Student: The target is a CASTOR ACT domain-containing protein from Chytriomycetaceae, possibly just one domain of it, and the binder is a 76-residue minibinder.

Target sequence: MSTNTLTLSLLSDTYTIAKWKPAAIVSLWPLLLPLTEPKTPKSFFSLSVTHEEASLVVPHQIVANLQSQLELKTKDFPLSTEEGYAAFMVHGPLDFALVGILAQLTTALAKESISVFAVSTFNTDYILVKKDKAQAAIDAWKTHSNSFAVNIIQ

Starting binder: SDDDRNKLYVFRFDLNSDDFEPEVFDDPDDDVIFSLTADADGVITLTFSAKDDVFTEDDLRAMLEAFQEYVEALRR

Here is the predicted structure of the unmutated complex.
Amino acid sequence: MSTNTLTLSLLSDTYTIAKWKPAAIVSLWPLLLPLTEPKTPKSFFSLSVTHEEASLVVPHQIVANLQSQLELKTKDFPLSTEEGYAAFMVHGPLDFALVGILAQLTTALAKESISVFAVSTFNTDYILVKKDKAQAAIDAWKTHSNSFAVNIIQ
Amino acid sequence: SDDDRNKLYVFRFDLNSDDFEPEVFDDPDDDVIFSLTADADGVITLTFSAKDDVFTEDDLRAMLEAFQEYVEALRR
Repeated sequence: MSTNTLTLSLLSDTYTIAKWKPAAIVSLWPLLLPLTEPKTPKSFFSLSVTHEEASLVVPHQIVANLQSQLELKTKDFPLSTEEGYAAFMVHGPLDFALVGILAQLTTALAKESISVFAVSTFNTDYILVKKDKAQAAIDAWKTHSNSFAVNIIQ
Repeated sequence: SDDDRNKLYVFRFDLNSDDFEPEVFDDPDDDVIFSLTADADGVITLTFSAKDDVFTEDDLRAMLEAFQEYVEALRR
């Protein structure tokens, strides 16, 4: 059996996913720049804008401050927020034979009917699940991964 | 330009790297017109597309300039 191991880190923060109208990006993105500084414990954020929405994935503790600053400057309120996500950071393997790793991870969750929100950055994939489903997600990955062993760092 | 409307620009910045040149992709599949991510390993990625009129050229230029100035300040 292949012994390739895929490692995921469960990040310590709880995450919120929030959406605004696309035009809010003009006011929102400068508020995120100070958050780009490295942190301990590790965290991430992702802002993604399409024609339909500006979507932000961010540590929950930051949300109130962001909303207060937007209210003061532009009166932009979120269209929706969804709280209570655990985030798993995927440590990328260097081996090309593991192409499609994110698809395999999300397929395993789908087999257990676990809803997922996935974010891909240039170097890193993040998989978000509701916090009360985090252990079930770990179990699903260990049960349904055929191409690699899954190691979870908490 | 019509050619510019089908391009996606990706700026990747690692705080330990001097590389700031964008990677340019023709005819991208995704609908993303702007993104900013900061991953847990300290890599910051700014992505934007010229295929949309959501932002004026001046807005995009100002965003890029502000990002570059902030990133350069972090390096000092």

What does the site look like?

Tutor: The target offers a strand, F45 to V49, that pairs with the binder's third strand through backbone hydrogen bonds. Beside it, a helical surface with target I25, V26, W29 and L33 meets the binder's second helix, while the target loop around F122 meets the binder's sheet. All structures and outcomes here are computed, and none is confirmed by experiment.

Student: Give me a call on D31S in the binder: keep, cut, or indifferent?

Tutor: Cut; predicted binding worsens. Aspartate and serine in this loop both only graze target V49, T50 and H51. Elsewhere, binder T37 gains a hydrogen bond to target S46, and binder Y70 one to the backbone of target L33, so the contacts don't explain the decline.

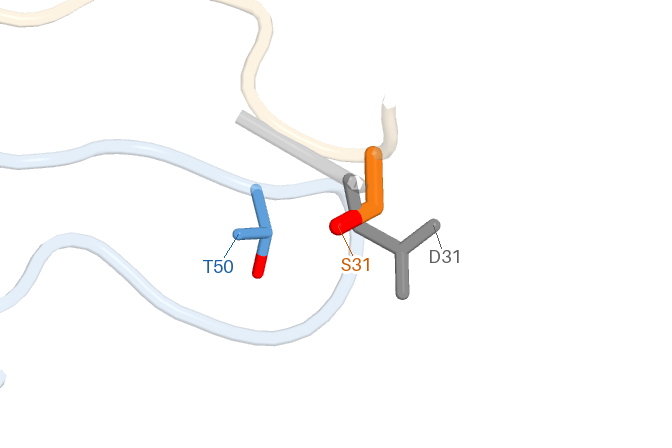
D31S near target T50, with the old side chain gray, the new one orange and target residues blue. Throughout, dashed lines are the polar contacts of just the one model drawn; the text follows the consensus of the predictions, so the two can differ.

Student: Assess whether F34H damages binding to the target.

Tutor: It does; predicted binding suffers badly. In the pairing strand, binder F34 lies against target I25, W29, L47 and V49 and makes a backbone hydrogen bond with V49. With histidine, the complex cannot be modelled reliably. A polar ring is probably costly to bury among such greasy neighbours.

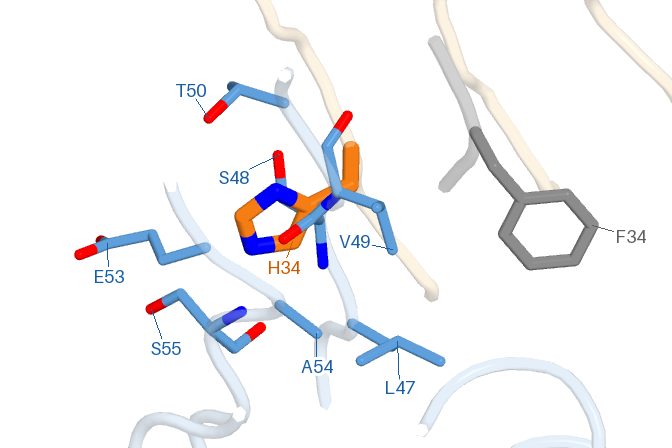
F34H laid onto the parent's pose, near target L47, S48, V49 and T50.

Student: What consequence does F34I have for binding?

Tutor: Predicted binding becomes much stronger, and this variant becomes the parent sequence. Isoleucine keeps target W29, V49 and the backbone bond but gives up I25 and L47, and binder S35 leaves target S48. Meanwhile, binder L36 gains target W29 and L47, and binder L46 also reaches W29. A smaller hydrophobic side chain seems to let its neighbours settle against the target.

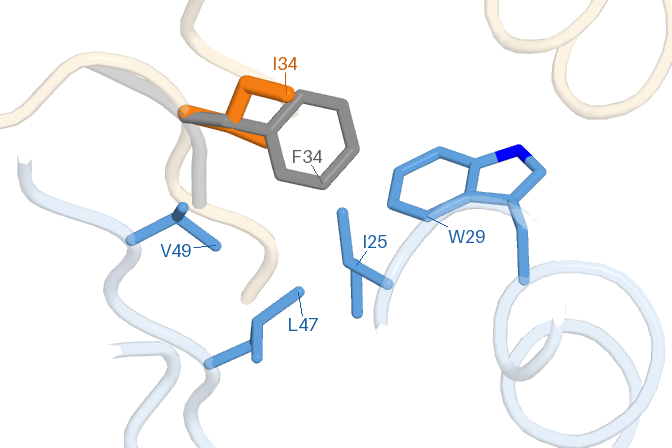
F34I with target I25, W29, L47 and V49.

Student: Would the A40M variant hurt the binder's grip?

Tutor: No, binding is expected to hold steady. In the loop after the pairing strand, binder A40 touches target K42 and M89, and its backbone hydrogen-bonds to target Y126. Methionine keeps all that and also rests against target L11, S43 and Y126. Extra contact need not bring a gain, and alanine stays.

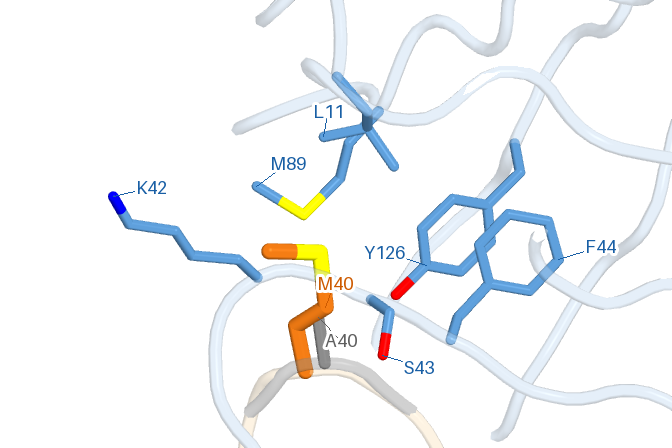
A40M among target L11, K42, S43, M89 and Y126.

Student: Is the F67P variant an improvement over the parent sequence?

Tutor: No, it's predicted to be a big step backward. Binder F67 leans on target L33 from the second helix, and with proline no dependable arrangement emerges. Proline removes the ring and lacks the backbone NH that a helix relies on, so both contact and fold may suffer.

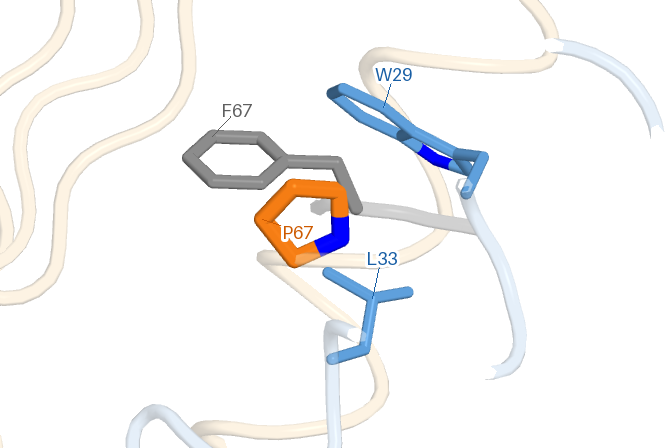
F67P beside target W29 and L33.

Student: Keep, cut, or indifferent on T37K?

Tutor: Cut; modelled binding worsens sharply. Binder T37, in the pairing strand, sits against target S46 and T121. Lysine keeps both and adds a hydrogen bond to the backbone of target S120, while binder D52 gains one to target H51. Those contacts don't account for the loss. Perhaps a long, charged side chain suits this spot less than compact, strand-favoring threonine.

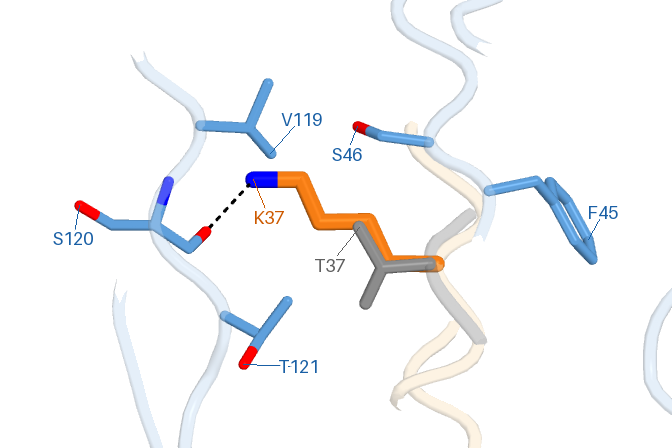
T37K near target S46, S120 and T121.

Student: Assess whether M63L damages binding.

Tutor: It does; predicted binding suffers heavily. From the second helix, binder M63 nestles against target I25, V26 and W29, and its backbone hydrogen-bonds to W29. The leucine variant has no trustworthy placement. Both residues are hydrophobic, so the difference may be shape: methionine is unbranched and can bend to fit.

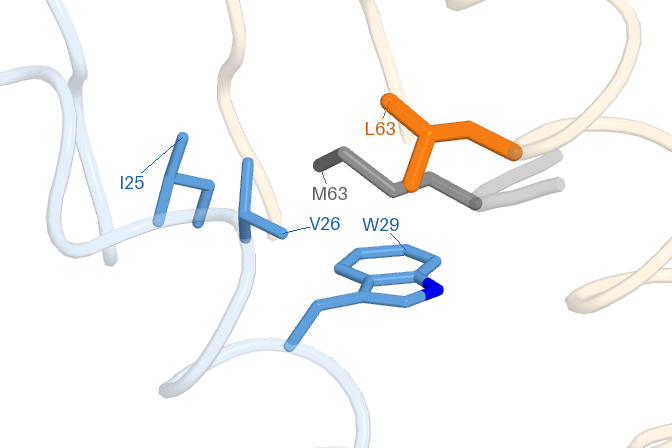
M63L facing target I25, V26 and W29.

Student: What does Y70W do to binding?

Tutor: It becomes much weaker in the prediction. Further along that helix, binder Y70 covers target L33 and P34 and hydrogen-bonds to target E37. With tryptophan, the binder's position is uncertain. The broad, rigid double ring may fit poorly, and it cannot offer a hydrogen bond from the same place.

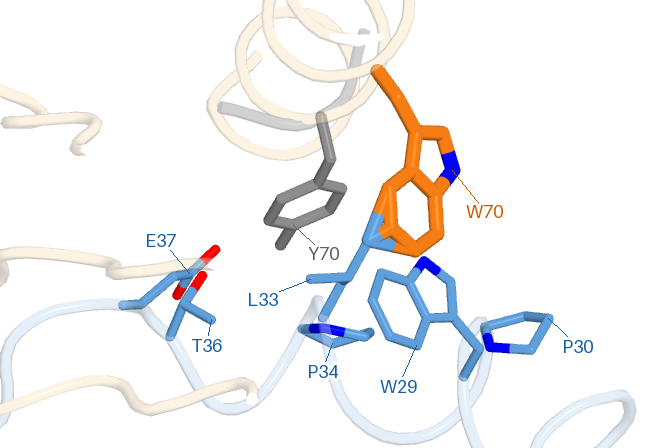
Y70W near target L33, P34, T36 and E37.

Student: Would F55Y hurt the grip?

Tutor: No, predicted binding holds about level. Binder F55, in the loop before the second helix, touches target P22, I25, V26 and V49. Tyrosine retains only V26, so the full set of contacts appears dispensable. Phenylalanine stays, since nothing is gained.

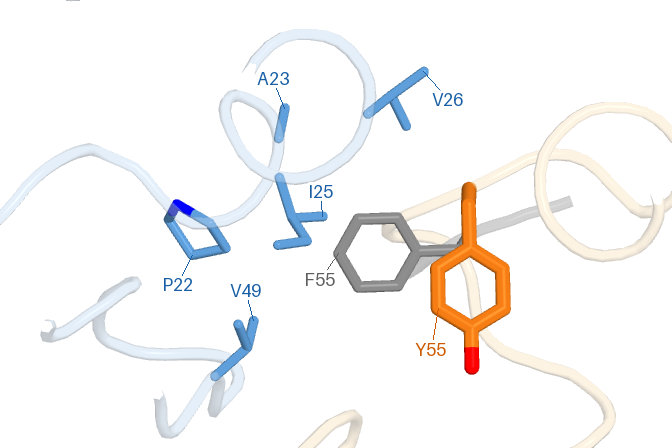
F55Y with target P22, I25, V26 and V49.

Student: Does V54W improve on the parent sequence?

Tutor: No, it's a large predicted step backward. In the same loop, binder V54 rests on target H51. The tryptophan variant gives no reliable model of the complex, plausibly because there is too little room for so large a side chain.

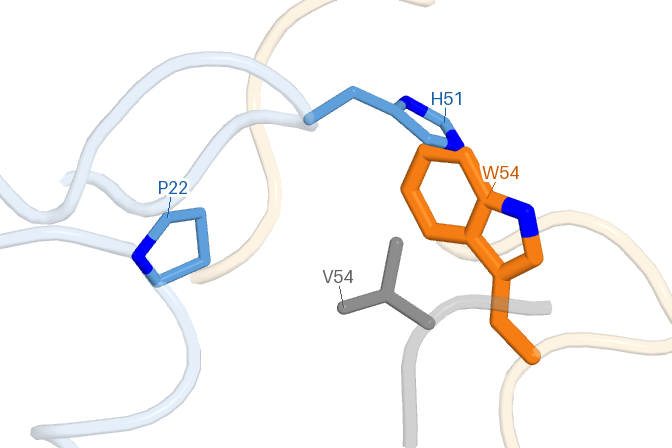
V54W laid onto the parent's pose, near target P22 and H51.

Student: What's your call on Y70R?

Tutor: Indifferent; computed binding is flat, and tyrosine stays. Arginine still lies along target L33 and P34, hydrogen-bonds to their backbones and to target T36, and forms a salt bridge with target E37 where tyrosine has a hydrogen bond. Binder V10 and T45 gain target F122 and binder V43 gains target N123, while binder F55 loses target V26. Tyrosine and arginine both carry a polar tip on a stem that can lie against the target, which may be why either serves where tryptophan doesn't.

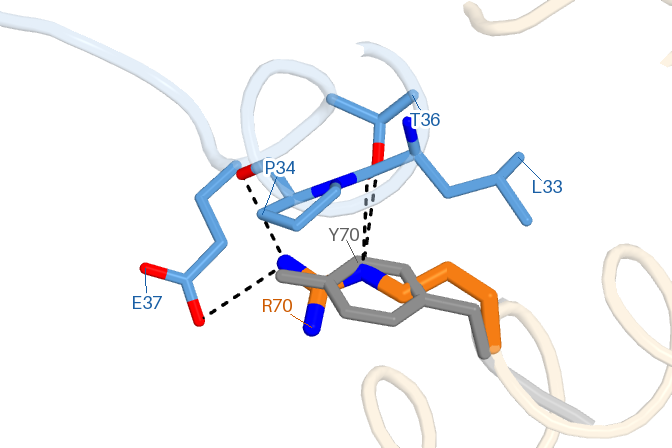
Y70R with target L33, P34, T36 and E37.

Student: Assess whether F25Y damages binding.

Tutor: It doesn't; predicted binding improves, and this variant becomes the parent sequence, with I34 retained. Binder position 25 is in the second strand, and neither residue there makes lasting contact with the target. The contacts leave the gain unexplained, though an effect on the binder's own fold is possible.

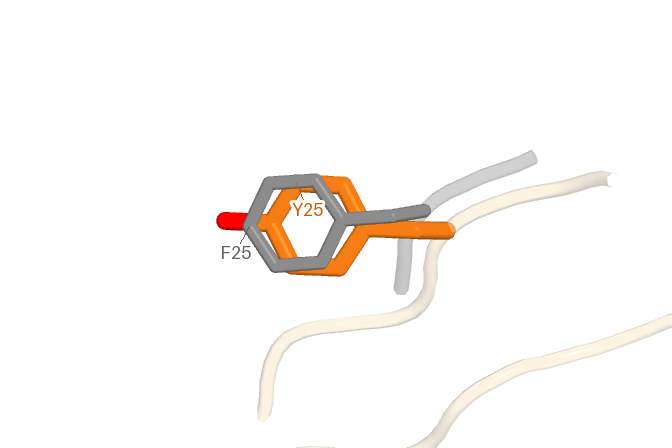
F25Y, with no target residue close enough to be drawn.

Student: What consequence does I33P have?

Tutor: Predicted binding becomes far weaker. Binder I33, in the pairing strand, shares a backbone hydrogen bond with target V49 and touches target T50 and H51. With proline, no convincing complex emerges. Its ring restricts the backbone and removes the NH donor, which probably disrupts the strand pairing.

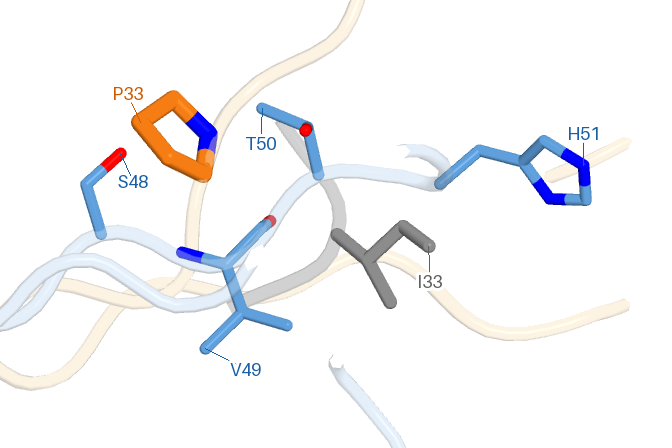
I33P laid onto the parent's pose, beside target S48, V49, T50 and H51.

Student: Would M63L hurt the grip now that the parent sequence carries Y25?

Tutor: Yes, it is again predicted to weaken binding greatly. In this parent, binder M63 holds target W29 through side-chain contact and a backbone hydrogen bond, and the leucine variant once more cannot be placed with confidence. The preference for methionine holds in both backgrounds.

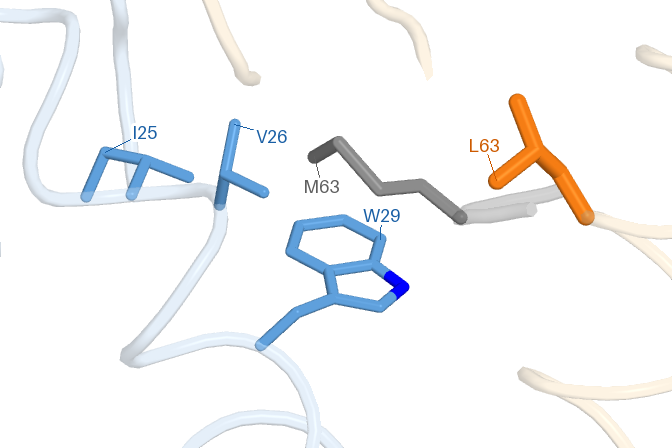
M63L laid onto the parent's pose, near target I25, V26 and W29.

Student: Is I34L an improvement over the parent sequence?

Tutor: No, it's predicted to be on par, so isoleucine stays. Leucine keeps target W29, V49 and the backbone bond with V49. Binder M63 gains target V26, while binder F55 loses target P22. Taken with the phenylalanine and histidine results, this suggests that position 34 wants a medium-sized aliphatic side chain, whichever way it branches.

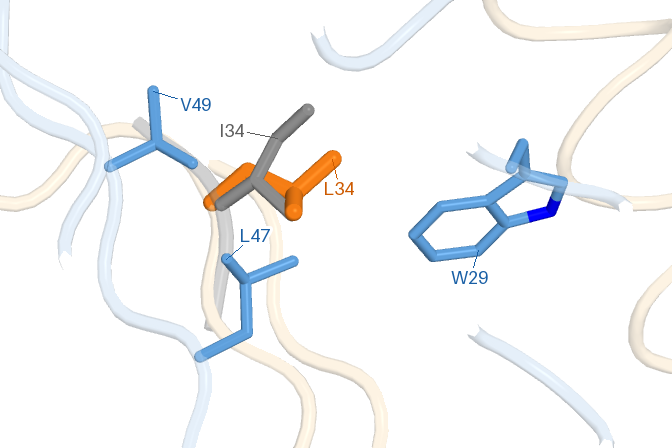
I34L with target W29, L47 and V49.

Student: And I33L: keep, cut, or indifferent?

Tutor: Indifferent; modelled binding is flat, and the parent sequence stands. Leucine preserves the backbone bond to target V49 and the contacts with target T50 and H51. Unlike proline, it leaves the backbone free to pair, which seems to matter more than exact side-chain shape.

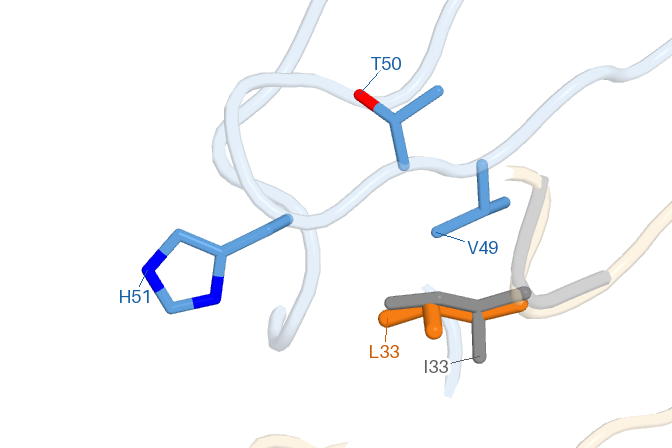
I33L beside target V49, T50 and H51.

Student: Assess whether M63I damages binding.

Tutor: It does; predicted binding drops steeply. Isoleucine still touches target W29 but loses the backbone hydrogen bond to it, and binder D39 loses its contact with target T121 and its hydrogen bonds to target N123. Binder L15, A38 and Y70 gain contacts with target P38, F45 and E37, respectively, without making up for it. As with leucine, a branched side chain seems to seat this helix poorly.

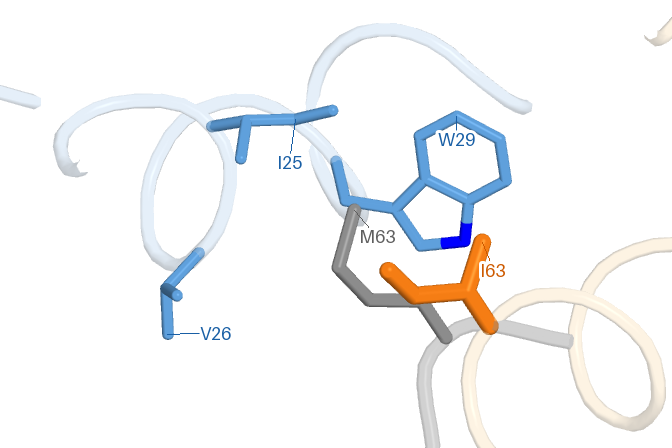
M63I facing target I25, V26 and W29.

Student: Which design comes out best overall?

Tutor: The one carrying F34I and F25Y. It is predicted to bind far better than the start, with a confidently modelled interface.

Final binder: SDDDRNKLYVFRFDLNSDDFEPEVYDDPDDDVIISLTADADGVITLTFSAKDDVFTEDDLRAMLEAFQEYVEALRR

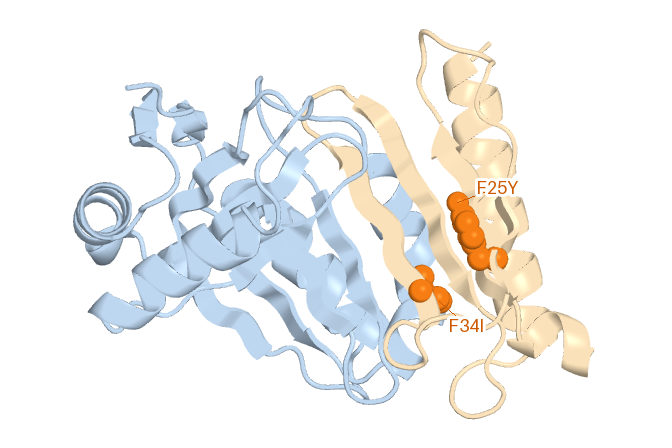
The final complex, with the target pale blue, the binder pale orange and the side chains that differ from the start as orange spheres.

Student: So what does this target want from a binder?

Tutor: The predictions favor a strand that pairs with the target's, with binder residues 33 and 34 bonding to target V49, residue 36 to L47 and residue 38 to F45. They favor isoleucine or leucine at binder positions 33 and 34, and threonine over lysine at 37. Target W29 anchors a hydrophobic cluster with binder I34, L36, L46 and M63.

On the binder's helix, they favor flexible methionine at 63, phenylalanine over proline at 67, and tyrosine or arginine at 70, reaching toward target L33, P34 and the polar residues beyond. Away from the interface, tyrosine is preferred at 25, and binder positions 40 and 55 tolerate the changes tried.

They disfavor proline in the pairing strand or the helix, histidine or phenylalanine at 34, branched side chains at 63, tryptophan at 54 or 70, and serine in place of D31. Added contacts or hydrogen bonds alone do not guarantee stronger predicted binding.